How can a small protein cover a greasy patch while also satisfying the charges and exposed backbone around it? This site on an RNA 2'-phosphotransferase from unclassified Caudoviricetes poses that problem for an 83-residue minibinder. All structures and binding changes here are computed predictions, and none is confirmed by measurement.

Target sequence: MKLYHATDFDNLGKILAEGLKPSAGVIYLAESYEKALAFLSLRNVDTIVVLELEVDIEKCTESFDHNEKMFCSLFHFDTCRAWTYDKTIEVDDIDFSKARKYDRK

Starting binder: NDEAEWLLELAQQLMDVAKRSPSERVRRKMRRSAAKVLKQLAEEIREGELSPEERQTYRDKINFYMENFREYGGDFDFAALLQ

Predicted complex (target, then binder):
Amino acid sequence: MKLYHATDFDNLGKILAEGLKPSAGVIYLAESYEKALAFLSLRNVDTIVVLELEVDIEKCTESFDHNEKMFCSLFHFDTCRAWTYDKTIEVDDIDFSKARKYDRK
Amino acid sequence: NDEAEWLLELAQQLMDVAKRSPSERVRRKMRRSAAKVLKQLAEEIREGELSPEERQTYRDKINFYMENFREYGGDFDFAALLQ
Repeated sequence: MKLYHATDFDNLGKILAEGLKPSAGVIYLAESYEKALAFLSLRNVDTIVVLELEVDIEKCTESFDHNEKMFCSLFHFDTCRAWTYDKTIEVDDIDFSKARKYDRK
Repeated sequence: NDEAEWLLELAQQLMDVAKRSPSERVRRKMRRSAAKVLKQLAEEIREGELSPEERQTYRDKINFYMENFREYGGDFDFAALLQ
């Protein structure tokens, strides 16, 4: 299943070299580029990269840590589901040619 | 052109990994991904509203990058895409 992860642009080099590693035990995954971007947009990150990942959803855990109704209202989404994955996502499971960069300024 | 600059930077980083990775599988994947990004870049500069000087600047950057791509073992004919 294709899921999406937004990260600070400054992390891209490390992800390219080592894969996407859990931070504080998990990797947060979103339904789309826009939803991944929305999760990170509430932090002070100036330049964001959103990665497209191939993951086995049955090995993920749905997350309810976020206020889904708030995100849907604020960003005009119908849904805003998230999942966690507790292992490194290897570079083989990341299509870097589909990475998107977003500047917040 | 912000998109063209992003695509060029992404291609450079992919080729840097292709040079340094100990895994042949990863090196090949990164070279293939870089080729896709360079194709997207060529399309972006062809379709963009650029002056002749801006377009030539991007062609010069792409040609410089192509020498790096060839150095990393790539055989993609990027010059054909620039025409």

Each variant edits the parent sequence, meaning the best binder so far. Edited residues always belong to the binder.

## Variant 1

Q: Glu9 in helix 1 lies against target Phe9, and Arg25 in helix 2 forms a salt bridge with target Asp92. Does binding rise with arginine in place of Glu9 and methionine in place of Arg25?

A: No, predicted binding falls sharply, and no reliable pose emerges. Reversing one charge or removing the other could be responsible.

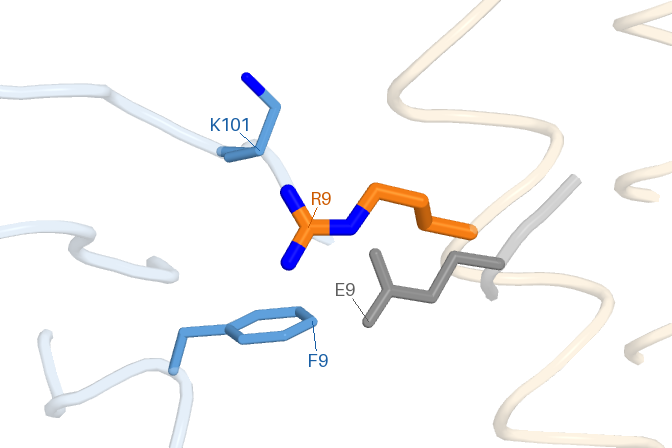
Arginine in place of Glu9 near target Phe9 and Lys101, with the old side chain gray, the new one orange and target residues blue. In every panel, a dashed line is a polar contact in that particular model; the discussion ignores those that don't recur across predictions.

## Variant 2

Q: Val26 in helix 2 rests on target Val91. Would asparagine in its place make binding weaker or stronger?

A: Much weaker, the prediction says. The binder has no dependable placement, perhaps because a polar amide suits this hydrophobic neighbour poorly.

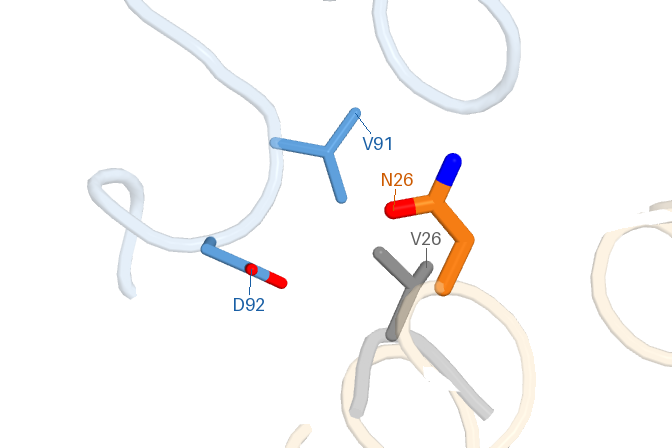
Asparagine in place of Val26, beside target Val91 and Asp92.

## Variant 3

Q: In helix 1, Asp2 has no lasting target contact, while Leu14 meets target Phe96. How would you characterise binding with glycine in place of Asp2 and threonine in place of Leu14?

A: Greatly improved, as modelled, and both edits are carried forward. Thr14 only grazes target Leu16. Binder Trp6 gains a hydrogen bond to the backbone of target Ala99, binder Met30 reaches target Leu16, and binder Val26 loosens from target Val91. A smaller residue 14 may let the helices settle differently, though neither edit is tested alone.

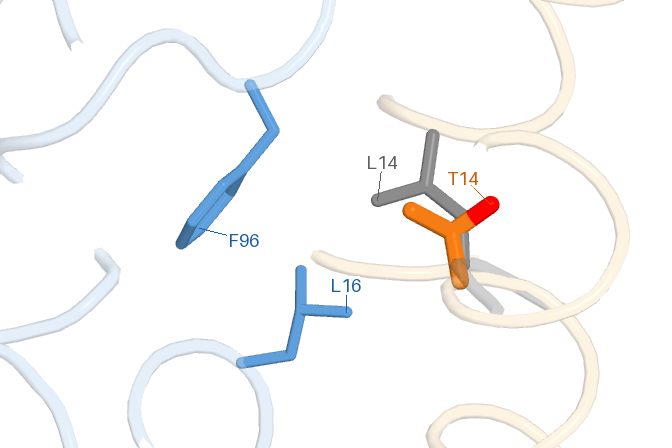
Threonine in place of Leu14, with target Leu16 and Phe96.

## Variant 4

Q: Leu10 in helix 1 brushes target Leu12 and Phe96, and Thr14 brushes target Leu16. Say we put alanine in place of Leu10 and serine in place of Thr14: gain, loss or no real change?

A: A large predicted loss, without a convincing complex. Trimming both side chains may leave the interface underfilled.

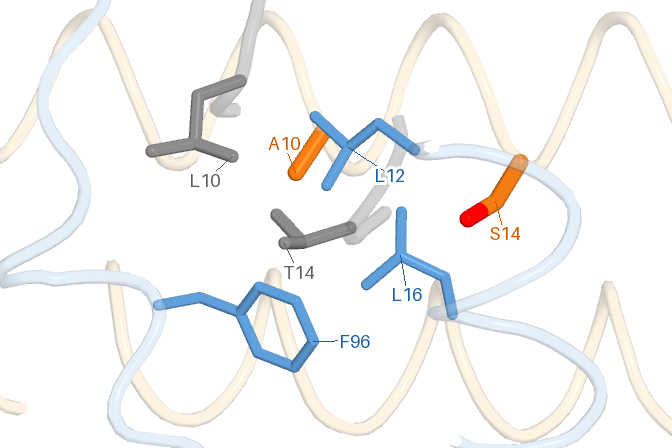
Alanine and serine in place of Leu10 and Thr14, near target Leu12, Leu16 and Phe96.

## Variant 5

Q: Leu10 lightly touches target Leu12 and Phe96, while Val26 skims target Leu16, Ala17 and Val91. Is affinity gained or lost with tyrosine in place of Leu10 and isoleucine in place of Val26?

A: Much of the predicted affinity is lost, and the pose is uncertain. Both edits add bulk, so either could cause crowding.

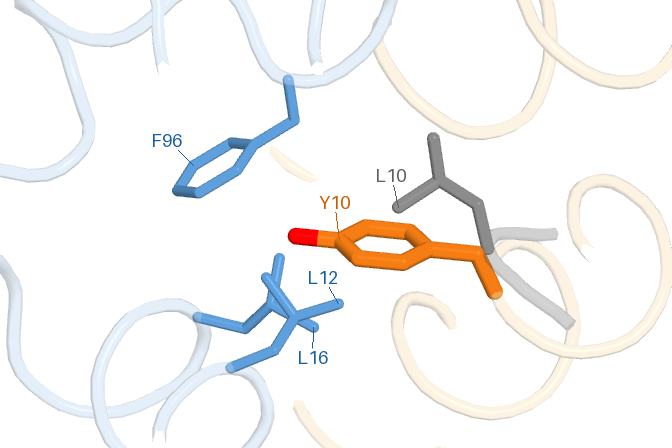
Tyrosine in place of Leu10, overlaid on the parent's pose near target Leu12, Leu16 and Phe96.

## Variant 6

Q: Glu9 contacts target Phe9. Lys29 in helix 2 lies along target Val91 and Asp92 and hydrogen-bonds to the backbone of target Ile94. How do you rate arginine in place of Glu9 with leucine in place of Lys29: helps, hurts or neutral?

A: It hurts predicted binding badly, leaving no trustworthy pose. Leucine's side chain cannot make that hydrogen bond, but the charge reversal may also contribute.

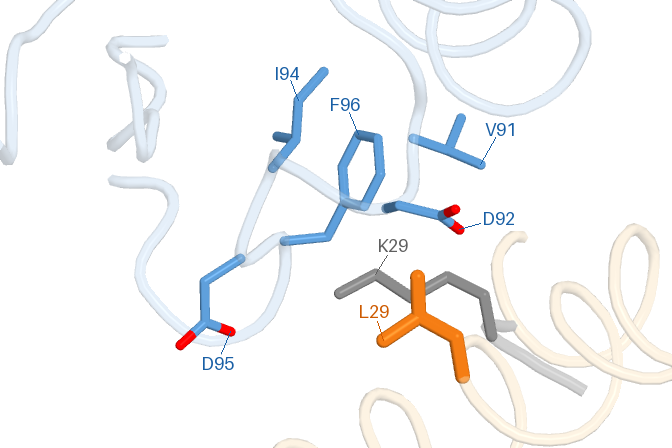
Leucine in place of Lys29, near target Val91, Asp92 and Ile94.

## Variant 7

Q: Leu10 grazes target Leu12 and Phe96, and Lys29 engages the target loop at Val91, Asp92 and Ile94. Does binding rise with alanine in place of Leu10 and arginine in place of Lys29?

A: No, computed binding drops steeply, with no clear placement. Ala10 also appears in variant 4, which casts suspicion on it without clearing arginine.

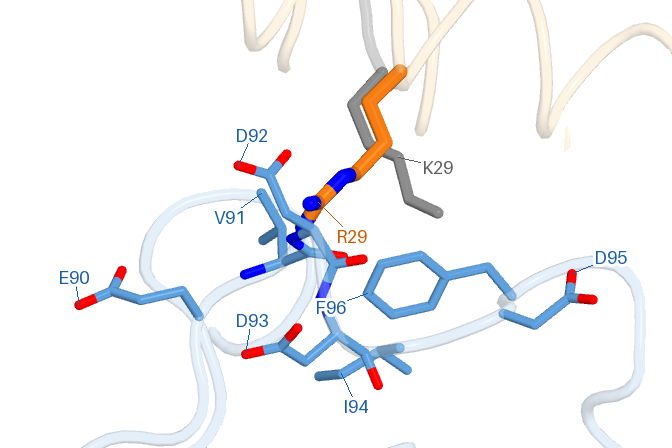
Arginine in place of Lys29, overlaid on the parent's pose beside target Glu90 through Phe96.

## Variant 8

Q: Met30 in helix 2 sits among target Leu16, Val91 and Phe96. Would glutamate in its place give weaker or stronger binding than the parent sequence?

A: Weaker, by prediction. Glu30 keeps target Leu16 and Phe96 but loses Val91. Binder Thr14, Val17 and Lys29 gain packing, while binder Trp6 leaves target Val49. Burying a charge among hydrophobic groups probably outweighs the gains.

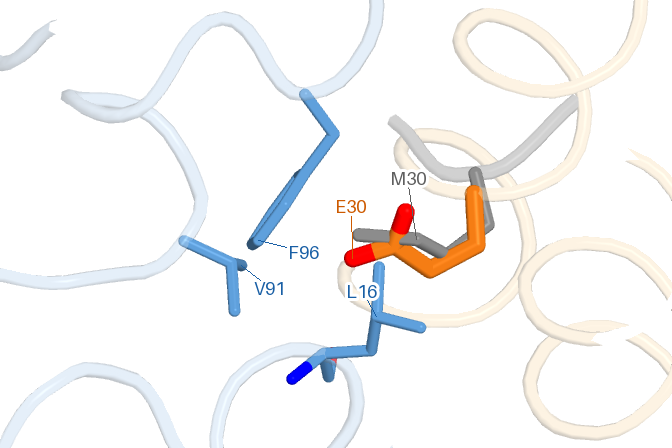
Glutamate in place of Met30, with target Leu16, Val91 and Phe96.

## Variant 9

Q: Gln13 in helix 1 rests on target Leu16, and Lys29 holds the target loop. What is the outcome of tyrosine in place of Gln13 with threonine in place of Lys29?

A: Impaired binding is predicted. Tyr13 adds target Phe9 and Leu12, while Thr29 hydrogen-bonds to target Asp92 instead of Ile94. Binder Trp6 loses target Leu12 and Val49, and binder Glu9 loses target Phe9. The ring may displace its neighbours, although either edit could be at fault.

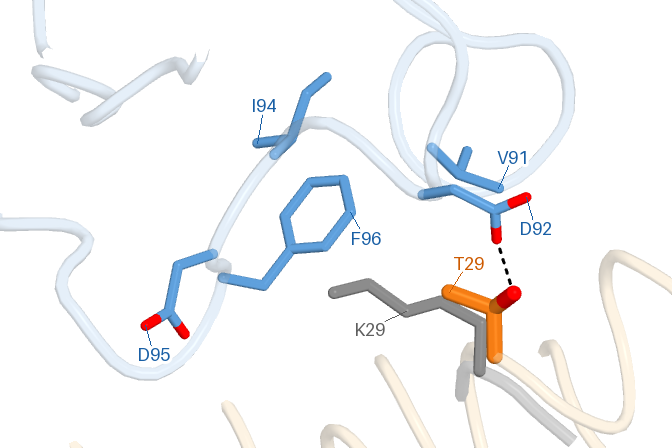
Threonine in place of Lys29, near target Val91, Asp92 and Ile94.

## Variant 10

Q: Lys29 touches target Val91 and Asp92 and bonds to the backbone of target Ile94. Say histidine takes its place: gain, loss or no real change?

A: No real change is predicted, so the parent sequence stays. His29 hydrogen-bonds to the target backbone at Val91, Asp92 and Ile94. Elsewhere, binder Lys36 gains a salt bridge to target Asp95, but binder Trp6 loses its backbone bond and binder Met30 leaves target Leu16. Such trades may cancel out.

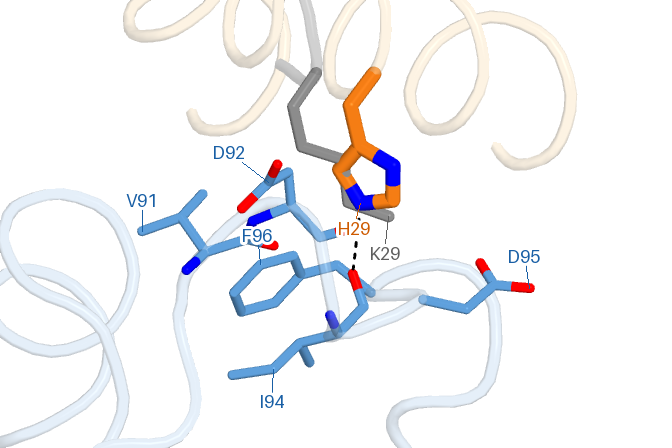
Histidine in place of Lys29, near target Val91, Asp92 and Ile94.

## Variant 11

Q: Gln13 contacts target Leu16, and Val37 in helix 2 contacts target Ser97. Is affinity gained or lost with methionine in place of Gln13 and leucine in place of Val37?

A: The variant gains predicted affinity and becomes the parent sequence. Met13 spans target Phe9, Leu12 and Leu16, while Leu37 stays on target Ser97. Binder Lys29 adds target Phe96, and binder Trp6 loses target Val49. Flexible, nonpolar methionine plausibly suits this patch, but Leu37 may share the credit.

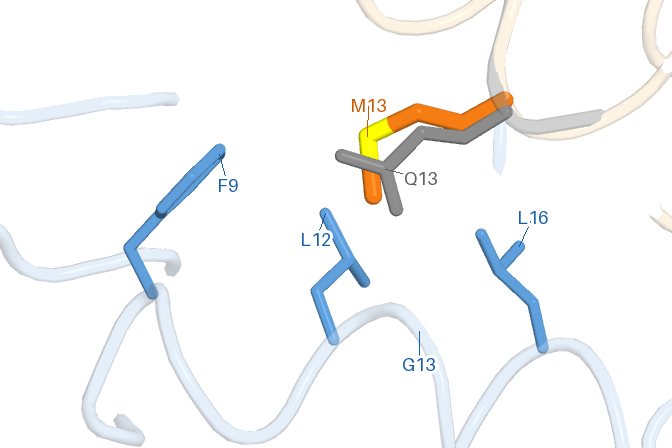
Methionine in place of Gln13, with target Phe9, Leu12, Gly13 and Leu16.

## Variant 12

Q: Phe69 in helix 3 makes no persistent target contact. Does isoleucine in its place help, hurt or prove neutral?

A: It helps predicted binding and is kept. Ile69 also stays clear of the target, so the contacts do not explain the gain.

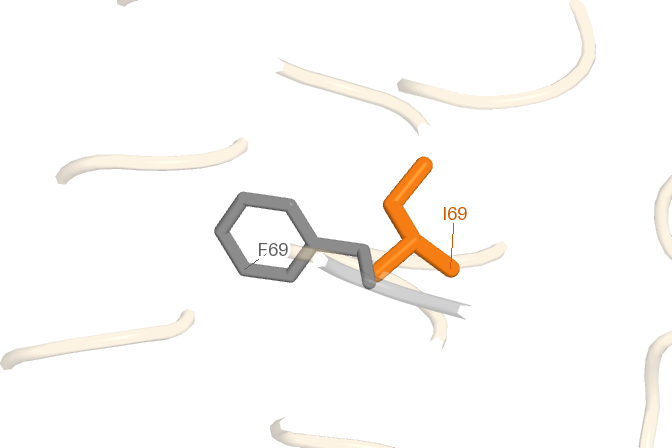
Isoleucine in place of Phe69, with no target residue near enough to draw.

## Variant 13

Q: Val17 in helix 1 nestles against target Leu16 and Ala17. Does binding rise with phenylalanine in its place?

A: No, modelled binding falls a long way, and no credible pose remains. The ring is probably too large for this space.

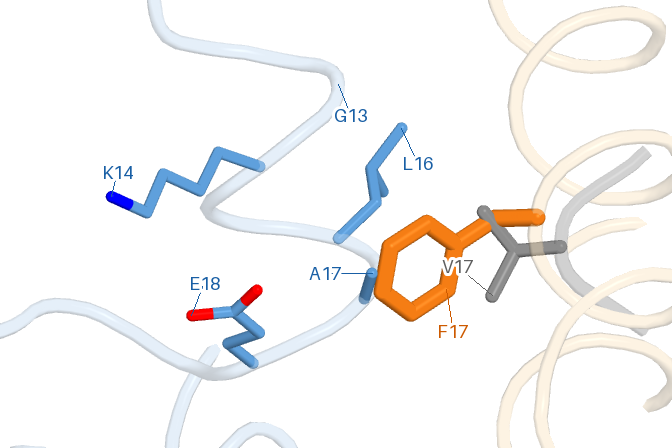
Phenylalanine in place of Val17, overlaid on the parent's pose near target Gly13, Leu16 and Ala17.

## Variant 14

Q: Val17 meets target Leu16 and Ala17, while Lys29 meets the target's loop and Phe96. Would asparagine in place of Val17 with arginine in place of Lys29 make binding weaker or stronger?

A: Far weaker, as computed, with the placement unresolved. Asparagine may bury an unsatisfied amide, or arginine may fit the loop poorly.

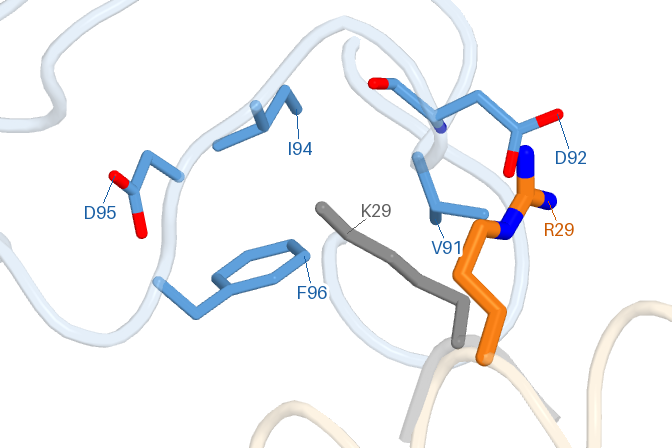
Arginine in place of Lys29, overlaid on the parent's pose near target Asp92, Ile94 and Phe96.

## Variant 15

Q: Met30 bridges target Leu16, Val91 and Phe96. How would you characterise binding with serine in its place?

A: Severely impaired in the prediction, with no reliable complex. Serine is both short and polar, and the milder loss with glutamate suggests that reach matters alongside hydrophobicity.

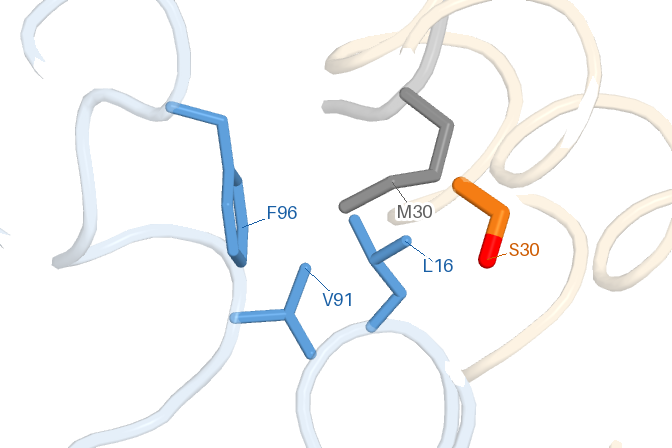
Serine in place of Met30, with target Leu16, Val91 and Phe96.

## Variant 16

Q: Glu9 touches target Phe9 and now forms a salt bridge with target Lys101. Met13 covers target Phe9, Leu12 and Leu16. Say we put leucine in place of each: gain, loss or no real change?

A: A heavy loss is predicted, and the pose is doubtful. Removing the salt bridge or branching the side chain at 13 could each contribute.

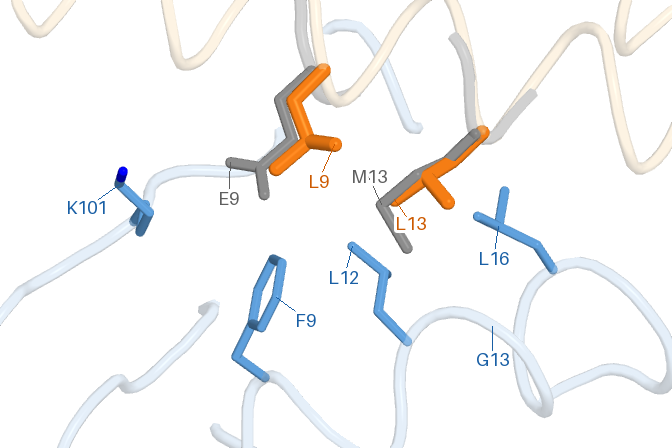
Leucine in place of both Glu9 and Met13, near target Phe9, Leu12, Leu16 and Lys101.

## Variant 17

Q: Arg70 in helix 3 has no regular partner on the target. Is affinity gained or lost with glutamate in its place?

A: Neither; predicted affinity is roughly conserved, and the parent sequence stays. Glu70 also lacks a partner, so its charge probably lies too far away to matter.

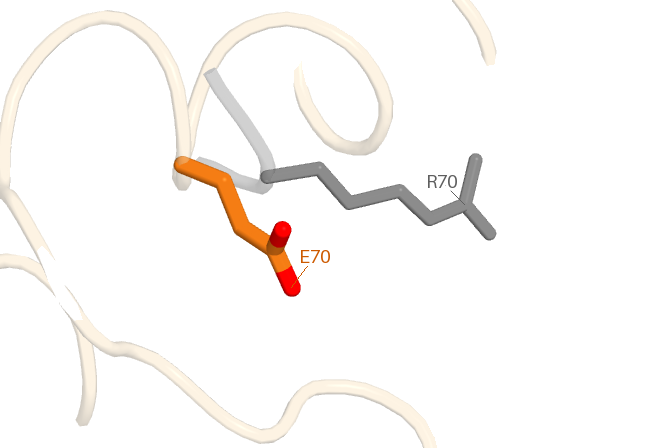
Glutamate in place of Arg70, with no target residue near enough to draw.

## Variant 18

Q: Met13 lies across target Phe9, Leu12 and Leu16. How do you rate tyrosine in its place: helps, hurts or neutral?

A: It hurts predicted binding. Tyr13 touches the same residues, but binder Lys29 loses target Phe96. As in variant 9, the rigid ring may disturb packing elsewhere.

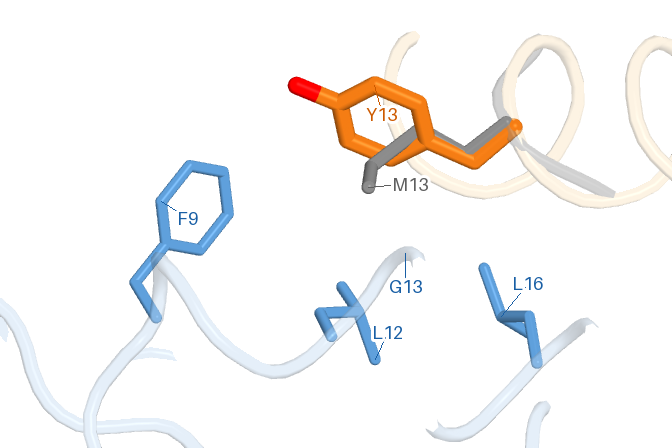
Tyrosine in place of Met13, with target Phe9, Leu12, Gly13 and Leu16.

## What the target wants

Variant 12 is the best design overall, with a confidently modelled interface and far better predicted binding than the start. It carries Gly2, Met13, Thr14, Leu37 and Ile69.

Final binder: NGEAEWLLELAQMTMDVAKRSPSERVRRKMRRSAAKLLKQLAEEIREGELSPEERQTYRDKINFYMENIREYGGDFDFAALLQ

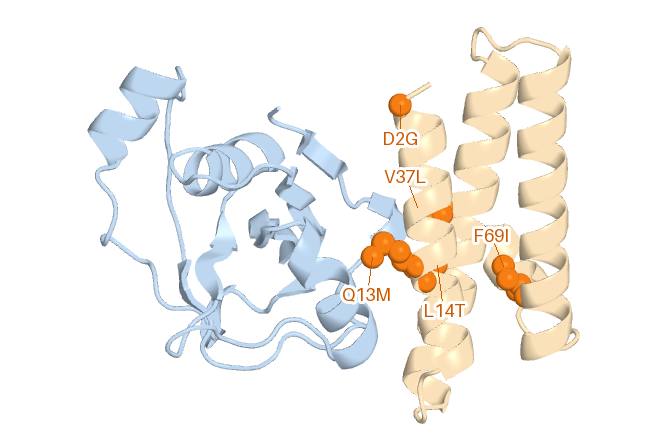
The final complex, with the target pale blue, the binder pale orange and side chains that differ from the start as orange spheres.

The predictions favor a fitted hydrophobic centre around target Leu16: long, flexible methionines at binder positions 13 and 30, and compact valine at 17. Binder Leu10 and Val26 seem worth keeping despite their light contacts. Thr14 and Leu37 are supported only within paired edits, and the benefit of Ile69 is unexplained.

Around that centre, the favored design pairs binder Glu9 with target Lys101, and binder Arg25 with target Glu90 and Asp92. Position 29 appears to need a hydrogen-bond donor that reaches the backbone of target Ile94, either lysine or histidine. Binder Trp6 lies against target Phe9 and bonds to the backbone of target Ala99, while binder Lys36 and Gln40 engage target Ser97, though these three are never varied.

The predictions argue against aromatic rings at binder positions 13 and 17, asparagine at 26, and short polar or acidic side chains at 30. More tentatively, they discourage giving up the complementary charges at 9 and 25.